# Designing a minibinder for glia maturation factor beta

An exposed β-strand edge poses a chemical problem for a binder. Its backbone offers hydrogen bonds to almost any well-aligned strand, so recognition also depends on matching the surrounding side chains. On glia maturation factor beta from Rhabditida, those surroundings mix hydrophobic surfaces with acidic and basic groups, and our 88-residue minibinder must cover the former without leaving the latter buried and unpaired. All structures and binding effects here are computed predictions, not measurements.

Target sequence: MASTDCELEEICDELPSQQPRYILISYKLAHSDGRESFPMCLIFYTPSDCSPDVQMLYAGSRNNLVKECELTKSLEIREVEELTKEMLDSKML

Starting binder: QRLRAAANGNGPLVVRFGLFQDLRAIRERARRRFENGEAARVYGPRISAEELERLVRSMSPEERARRIRELVEMAREVIREYRRFAAQ

Modelled complex:
């Protein structure tokens, strides 16, 4: 658990405050029955300080990424603080 | 479950990217980390928000479509390579 939290903190520390990013992540998920899995998901980070033109281009490419990469899970966050292990766990379970 | 077990030595996959990245370099960094049994960690380009806005505003619809295709192709390759190593 601690190593997963450290990795997310590292990701968050390097996210730019005014630019969007796609984050393709597969992380260790602990299930209530004790099993572990490594789900894959796409996180679309779209900070509110991002210019509208940039935001629009990245939002348009998200659909192509999800469709063409056959991703089953995608999430959108607008604030770095939203990217937590608890949020990921709740969406992947 | 077997796929997870086969990838047990490989940490979580983390690839951060944007539309103005050196996509070949991103793929190579991710592949090297998979081969070393480490989480893949790849970061986007180092350009300012102002420079990014300028580039996007100057892009034609054709340039936008091309960049999106390049991004999709890179993501597909990274995912394919991850799945290949996980199956070993």
């Amino acid at each position: 658990m601690a190593s997963t939290d450290c990795e997310l903190e590292e990701i968050c520390d390097e996210l730019p405050s005014q630019q969007p990013r796609y984050i393709l992540i597969s992380y260790k998920l602990a299930h209530s029955d004790g099993r572990e899995s490594f789900p894959m998901c796409l996180i679309f980070y779209t900070p509110s300080d991002c210019s509208p033109d940039v935001q629009m281009l990245y939002a348009g490419s998200r659909n192509n990424l999800v469709k063409e990469c056959e991703l089953t899970k995608s999430l959108e966050i607008r604030e770095v603080e939203e990217l937590t292990k608890e949020m990921l766990d709740s969406k992947m379970l | 479950q077997r796929l997870r077990a086969a990838a047990n030595g490989n940490g979580p996959l983390v690839v951060r990217f944007g539309l103005f990245q050196d996509l070949r370099a991103i793929r190579e960094r991710a592949r090297r980390r998979f081969e070393n049994g480490e989480a893949a960690r790849v970061y986007g380009p180092r350009i300012s928000a102002e420079e990014l806005e300028r580039l996007v505003r100057s892009m034609s619809p054709e340039e936008r479509a091309r960049r999106i295709r390049e991004l999709v192709e890179m993501a597909r390759e990274v995912i394919r390579e991850y799945r290949r190593f996980a199956a070993q």

The binder's first strand pairs with the backbone of target Tyr22, Leu24 and Ser26, while its third and fourth helices cover the neighboring surface. Each variant is made from the best design so far, the current lead, and compared with it. Substitutions are always in the binder.

## The paired strand and neighboring helices

Variant 1 changes Val14 to Leu and Phe20 to Tyr. Val14 sits in the first strand against target Ile11 and Ile25, and loop residue Phe20 grazes target Tyr58. Computed binding goes down. The variant cannot be placed reliably on the target, so contacts offer no explanation.

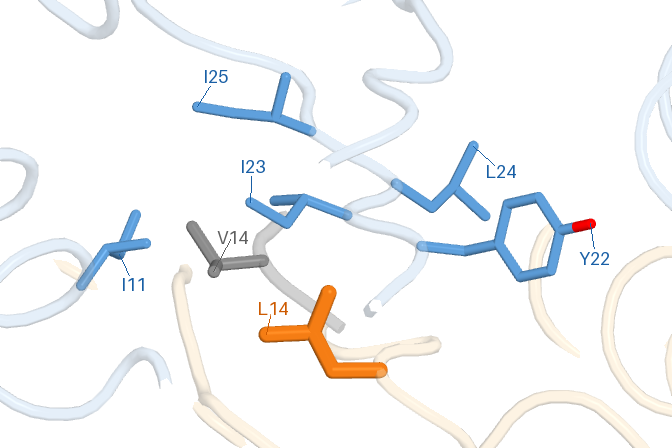
Val14 to Leu, overlaid on the earlier pose, with the old side chain gray, the new one orange and target residues, including Ile11 and Ile25, blue. In every panel, a dashed line is a polar contact in that particular model; only those that persist from model to model count as bonds in the text.

Variant 2 changes Leu19 to Tyr and Leu52 to Tyr. Leu19, in a loop, rests against target Leu57 and Tyr58; Leu52, in the third helix, meets target Gln19 and Val54. The pair is predicted to be damaging. Tyr19 hydrogen-bonds to target Ser61 and Tyr52 to target Tyr58, but binder Arg57 loses its salt bridge to target Asp53. Accommodating the rings may cost more than the new bonds return.

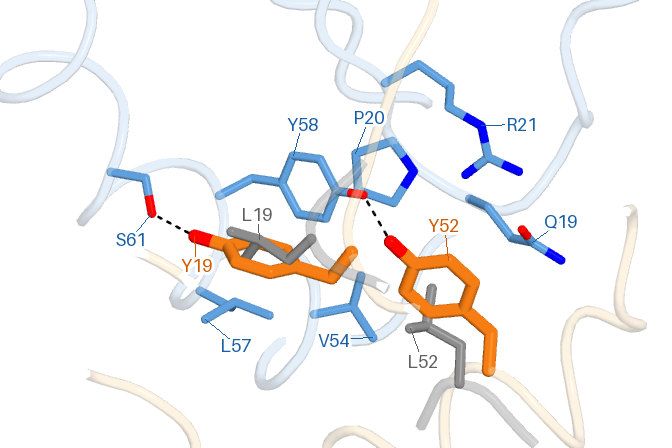
Leu19 to Tyr and Leu52 to Tyr, with target Gln19, Val54, Leu57, Tyr58 and Ser61.

Variant 3 combines Phe17 to Tyr in the first strand with Leu71 to Val in the fourth helix. Both original residues contact target Tyr22 and Leu65. It is expected to be a weaker binder. Tyr17 keeps its backbone pairing but trades target Leu65 for Leu24, and Val71 hardly reaches target Leu65. A hydroxyl may suit this hydrophobic patch poorly, although neither substitution is tested alone.

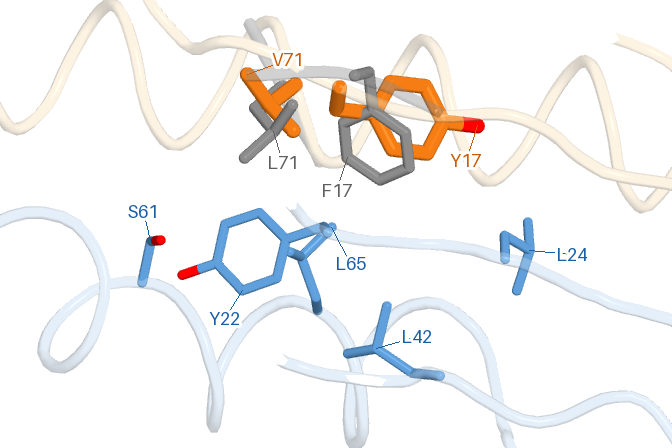
Phe17 to Tyr and Leu71 to Val, with target Tyr22, Leu24, Leu42 and Leu65.

## The loops and flanks of the interface

Variant 4 changes Gly11 to Leu and Tyr43 to Arg. Gly11, in the loop before the first strand, has no lasting contact, while Tyr43, in the second strand, brushes target Glu14. Computed binding goes up, and this variant replaces the starting design as the current lead. Leu11 nestles among target Glu7, Leu8, Ile25 and Tyr27, Arg43 forms a salt bridge with target Glu14, and binder Asn10 gains backbone pairing with target Lys28. Hydrophobic burial and charge pairing could both contribute.

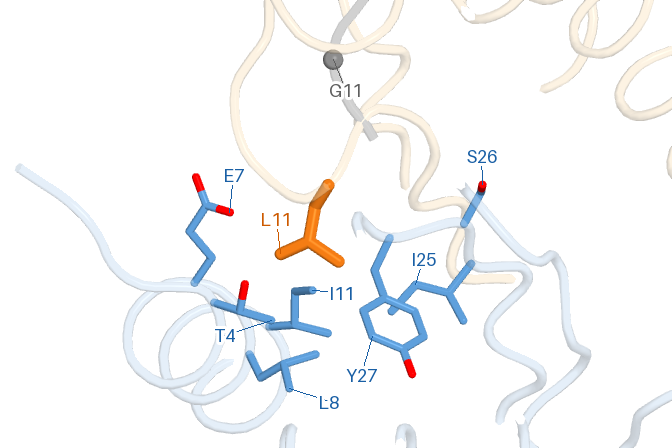
Gly11 to Leu, with the old binder overlaid on the new pose, beside target Glu7, Leu8, Ile25 and Tyr27.

Variant 5 changes Leu11 to Glu, Gln21 to His, Val56 to Glu and Arg57 to Tyr. Leu11 occupies the patch just described, and loop residue Gln21 grazes target Arg21. In the third helix, Val56 contacts target Asp53, Val54 and Leu57, and Arg57 pairs with that aspartate. The set is predicted to be severely damaging, and no reliable binding pose emerges. Plausibly, replacing hydrocarbon with carboxylates near target Glu7 and Asp53 exchanges burial for repulsion.

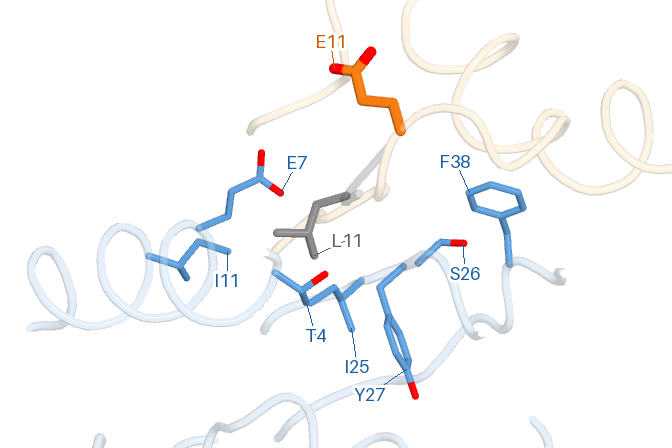
Leu11 to Glu, overlaid on the earlier pose, with target Glu7, Ile25 and Tyr27.

Variant 6 changes Leu13 to His, Leu19 to Tyr, Leu52 to His and Tyr82 to Ser. Strand residue Leu13 lies against target Leu24 and Ser26, Leu19 and Leu52 meet the target helix bearing Val54 and Tyr58, and Tyr82 reaches from the fourth helix to target Ser26 and Met40. Computed binding falls sharply. The binder shifts, and although His52 hydrogen-bonds to target Tyr58, the other new residues make little or no contact. Losing several hydrophobic supports together probably unseats it.

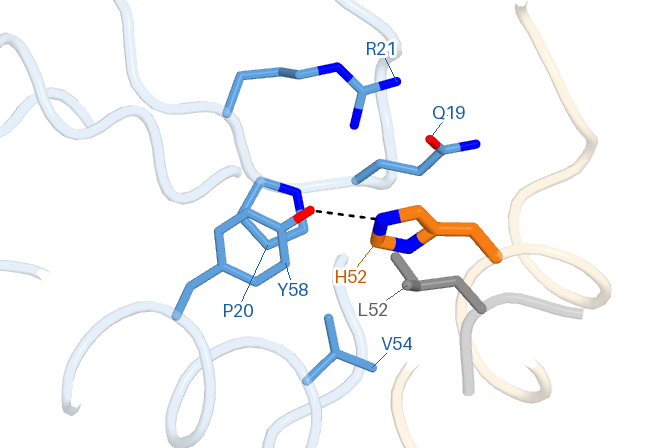
Leu52 to His, with target Gln19, Val54 and Tyr58.

Variant 7 changes Gln21 to Arg and Ala75 to Ser. Gln21 only skims target Arg21, as Ala75, in the fourth helix, does target Leu65 and Cys69. The variant is predicted to bind far more weakly. Neither new residue gains a contact, and binder Asn10 and Leu11 lose some of theirs. Charge repulsion or a poorly solvated hydroxyl might contribute, but local contacts do not explain so large an effect.

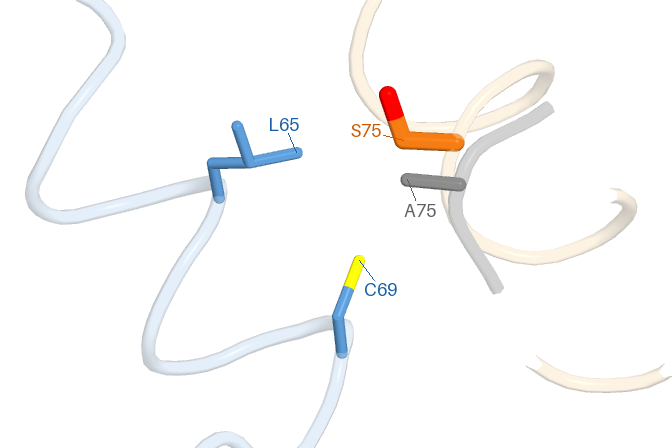
Ala75 to Ser, with target Leu65 and Cys69.

## The middle of the strand and the nearby charges

Variant 8 changes Val15 to Tyr and Arg46 to Lys. Val15 pairs through its backbone with target Leu24, and loop residue Arg46 lightly touches target Pro16 and Arg21. Computed binding goes down. Tyr15 keeps the pairing without adding contacts, Lys46 has no steady partner, and binder Leu11 slips off target Leu8. The cause remains unclear.

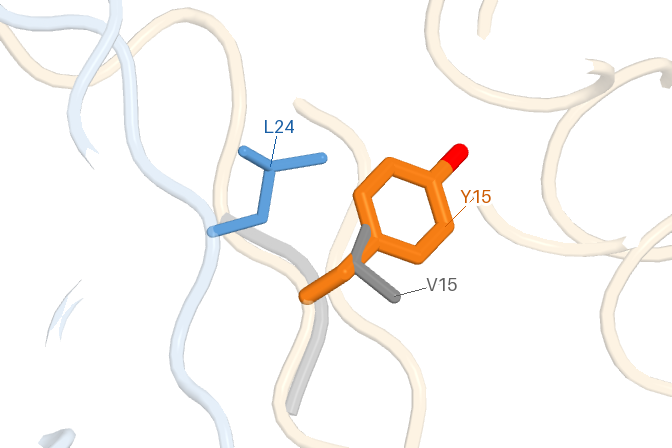
Val15 to Tyr, with target Leu24.

Variant 9 changes only Arg16 to Asp. This strand arginine lies against target Ile11 and Ile23 and forms a salt bridge with target Glu14. The substitution is predicted to be strongly advantageous and joins the current lead. Asp16 forms a salt bridge with target Arg21, despite sitting near the like charge of target Glu14. Binder Leu13 and Phe17 also gain contacts with target Met40 and Leu42, respectively. A likely reading is that binder Arg43 already serves the glutamate, so position 16 is more useful pairing with the target's arginine. An existing salt bridge need not be the best one available.

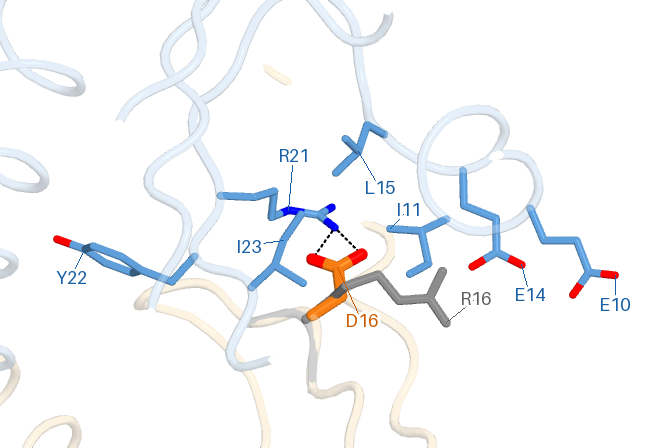
Arg16 to Asp, with target Ile11, Glu14, Arg21 and Ile23.

Variant 10 changes Pro45 to Leu. This loop proline rests against target Arg21 and hydrogen-bonds to it through the backbone. The result is expected to be a weaker binder. Leu45 makes no lasting contact, and the newly gained packing of binder Leu13 and Phe17 disappears. Proline's constrained ring probably holds the loop in a shape that fits the target.

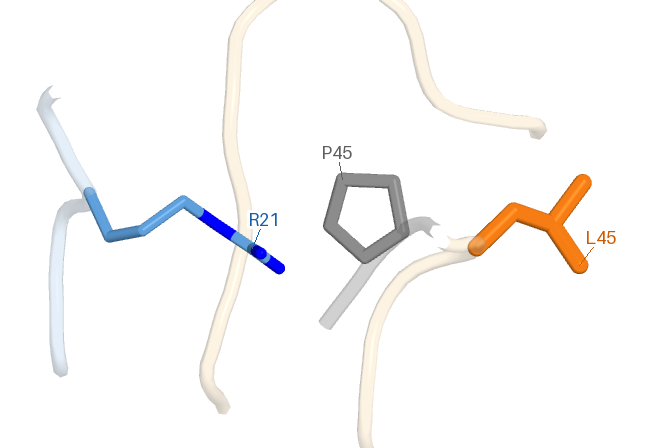
Pro45 to Leu, with target Arg21.

Variant 11 changes Asn10 to Leu, Val15 to Ile, Arg43 to Asn and Ile47 to Gln. Asn10 hydrogen-bonds to target Ala2, Thr4 and Lys28, and Arg43 pairs with target Glu14. The backbones of Val15 and loop residue Ile47 bond to target Leu24 and Gln19, respectively. Computed binding drops steeply. The bonds at positions 15 and 47 survive, but Leu10 moves to target Phe38, and Asn43 touches target Ile11 and Glu14 without a salt bridge. The lost polar interactions are the likeliest cause.

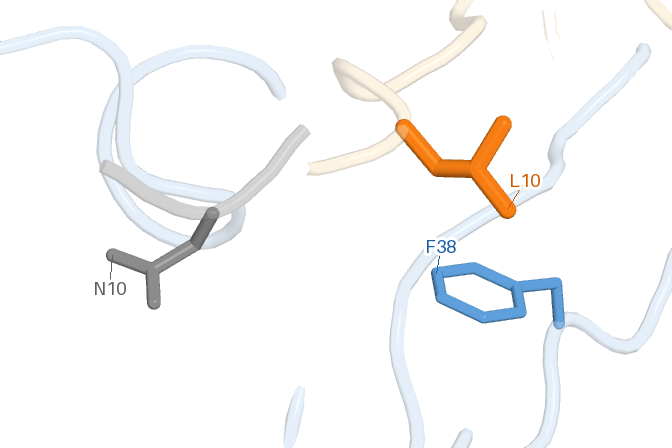
Asn10 to Leu, with the old binder overlaid on the new pose, beside target Phe38.

## The helical face and its rim

Variant 12 changes Gln21 to Gly, Arg46 to Pro, Leu71 to Ala and, near the end of the fourth helix, Ala86 to Leu. Of the original residues, only Leu71 has a steady contact, with target Tyr22. The variant is predicted to bind more tightly and becomes the current lead. Pro46 fits against target Pro16 and Arg21, and Leu86 reaches target Phe38, while Gly21 stays free and Ala71 grazes target Leu65. New packing at the rim and a stiffer loop may outweigh the lost leucine contact, but no single substitution can take the credit.

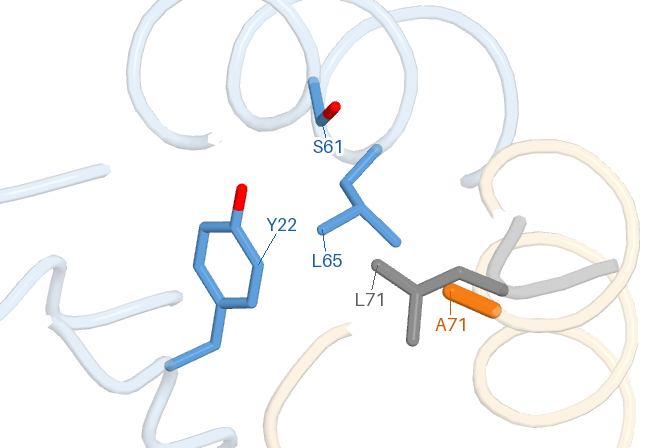
Leu71 to Ala, with target Tyr22, Ser61 and Leu65.

Variant 13 makes Leu52 to Tyr alone, where the leucine contacts target Gln19 and Val54. This is predicted to be highly damaging. Tyr52 adds contact with target Pro20 and a hydrogen bond to target Tyr58, yet binder Ala49 and Glu53 lose touch with target Gln18 and Ser51. The larger ring may wedge the helix away, which would also fit variant 2. One residue can gain contacts at its neighbors' expense.

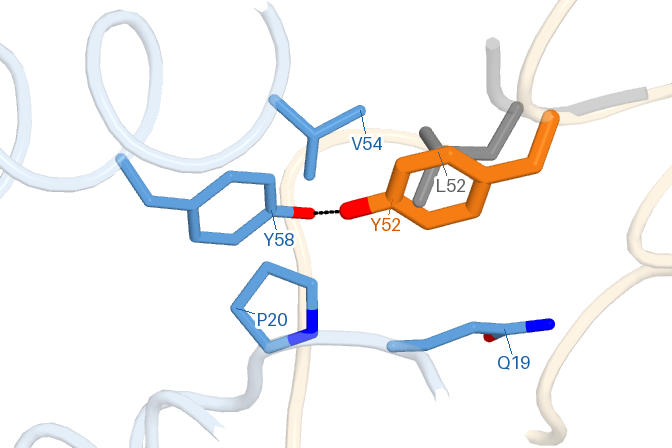
Leu52 to Tyr, with target Gln19, Pro20, Val54 and Tyr58.

Variant 14 changes Leu19 to Val, Arg57 to Ile, Arg76 to Val and Ile79 to Trp. Leu19 now touches target Tyr22, Leu57, Tyr58 and Ser61, and Arg57 pairs with target Asp53. In the fourth helix, Arg76 bonds to the backbone of target Glu68, and Ile79 sits among target Leu24, Met40, Cys69 and Leu71. A much weaker binder is expected. The salt bridge and Arg76's hydrogen bond vanish, Val19 reaches less of the target, and Trp79 loses both target leucines. Poorer shape matching and lost polar bonds probably compound each other.

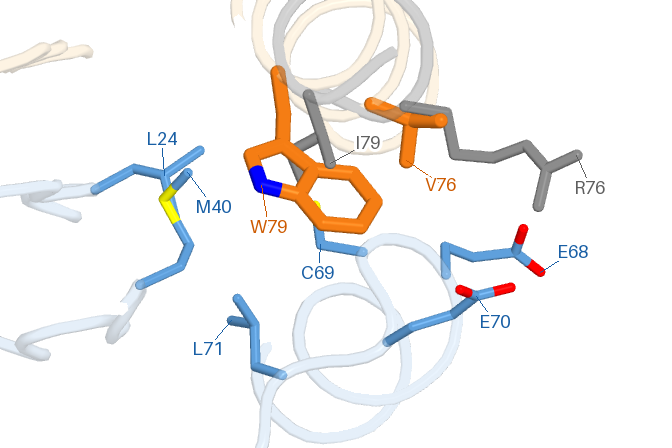
Ile79 to Trp and Arg76 to Val, with target Leu24, Met40, Glu68, Cys69 and Leu71.

## The entrance to the paired strand

Variant 15 changes Leu13 to Arg and Val14 to Ile. Leu13 covers target Leu24 and Ser26, and Val14 meets target Ile11 and Ile25. Computed binding goes down substantially. Arg13 retains only its backbone pairing, while Ile14 keeps the valine's contacts and adds target Glu7. Binder Leu11 loses target Glu7 and Ile25. The charge may suit leucine's hydrophobic site poorly, and the larger residue at 14 may crowd Leu11.

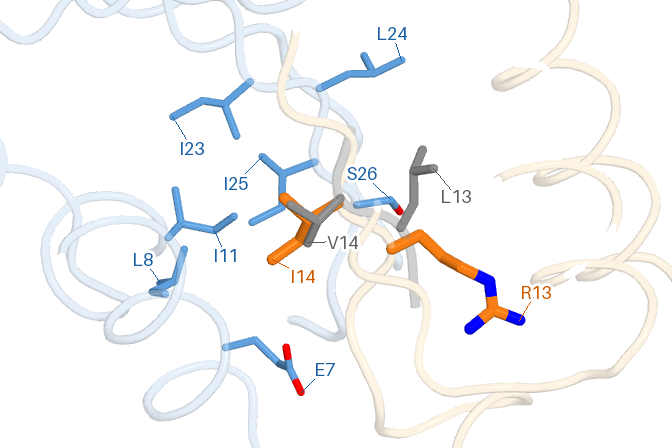
Val14 to Ile and Leu13 to Arg, with target Glu7, Ile11, Leu24, Ile25 and Ser26.

Variant 16 changes Ala6 to Ser and Pro12 to Phe. Ala6, in the first helix, brushes target Phe38, and loop residue Pro12 rests against target Ser26 and Phe38. The variant is predicted to bind more weakly. Ser6 has no steady contact, while Phe12 still meets target Phe38 and pairs with the backbone of target Ser26. Farther away, binder Gly44 and Pro46 lose contacts, which suggests a change in seating without establishing its cause.

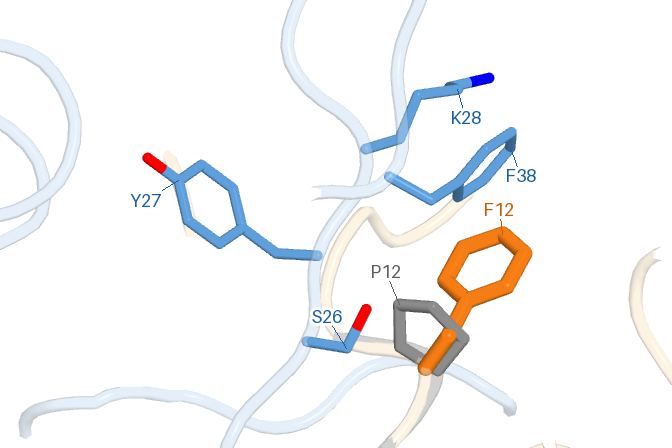
Pro12 to Phe, with target Ser26, Tyr27, Lys28 and Phe38.

## The whole interface

The best design is variant 12, which is predicted to bind far more tightly than the start, with a confidently modelled interface. It carries Gly11 to Leu, Arg16 to Asp, Gln21 to Gly, Tyr43 to Arg, Arg46 to Pro, Leu71 to Ala and Ala86 to Leu.

Final binder: QRLRAAANGNLPLVVDFGLFGDLRAIRERARRRFENGEAARVRGPPISAEELERLVRSMSPEERARRIREAVEMAREVIREYRRFLAQ

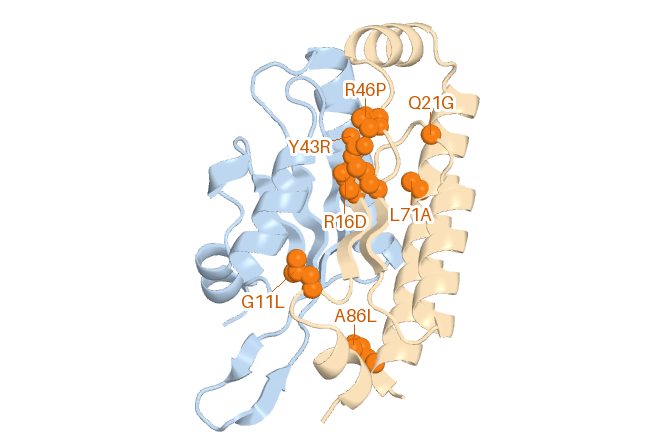
The final complex, with the target pale blue, the binder pale orange and side chains that differ from the start as orange spheres.

The predictions favor a binder that pairs positions 13, 15 and 17 with the target's strand edge and surrounds that pairing with closely fitted hydrophobic side chains. Binder Leu11 and Val14 cover the patch around target Ile25, while binder Leu13, Phe17, Ile79 and Tyr82 cover the face bearing target Tyr22, Leu24 and Met40. Aliphatic residues at binder positions 19, 52 and 56 suit the target helix around Val54 and Leu57, and binder Pro12 and Leu86 meet target Phe38.

Among polar groups, the predictions favor binder Asp16 opposite target Arg21, the clearest gain from a single substitution. They also favor designs with binder Arg43 opposite target Glu14, binder Arg57 opposite target Asp53 and a hydrogen-bonding Asn at position 10. Prolines at binder positions 45 and 46 appear to shape the loop beside target Arg21.

The predictions argue against tyrosine at binder position 52 and leucine at 45. Less certainly, because the substitutions come in groups, they disfavor charges at hydrophobic positions 11, 13 and 56 and extra bulk at 14 and 79. A new contact is worth having only if the rest of the interface can accommodate it.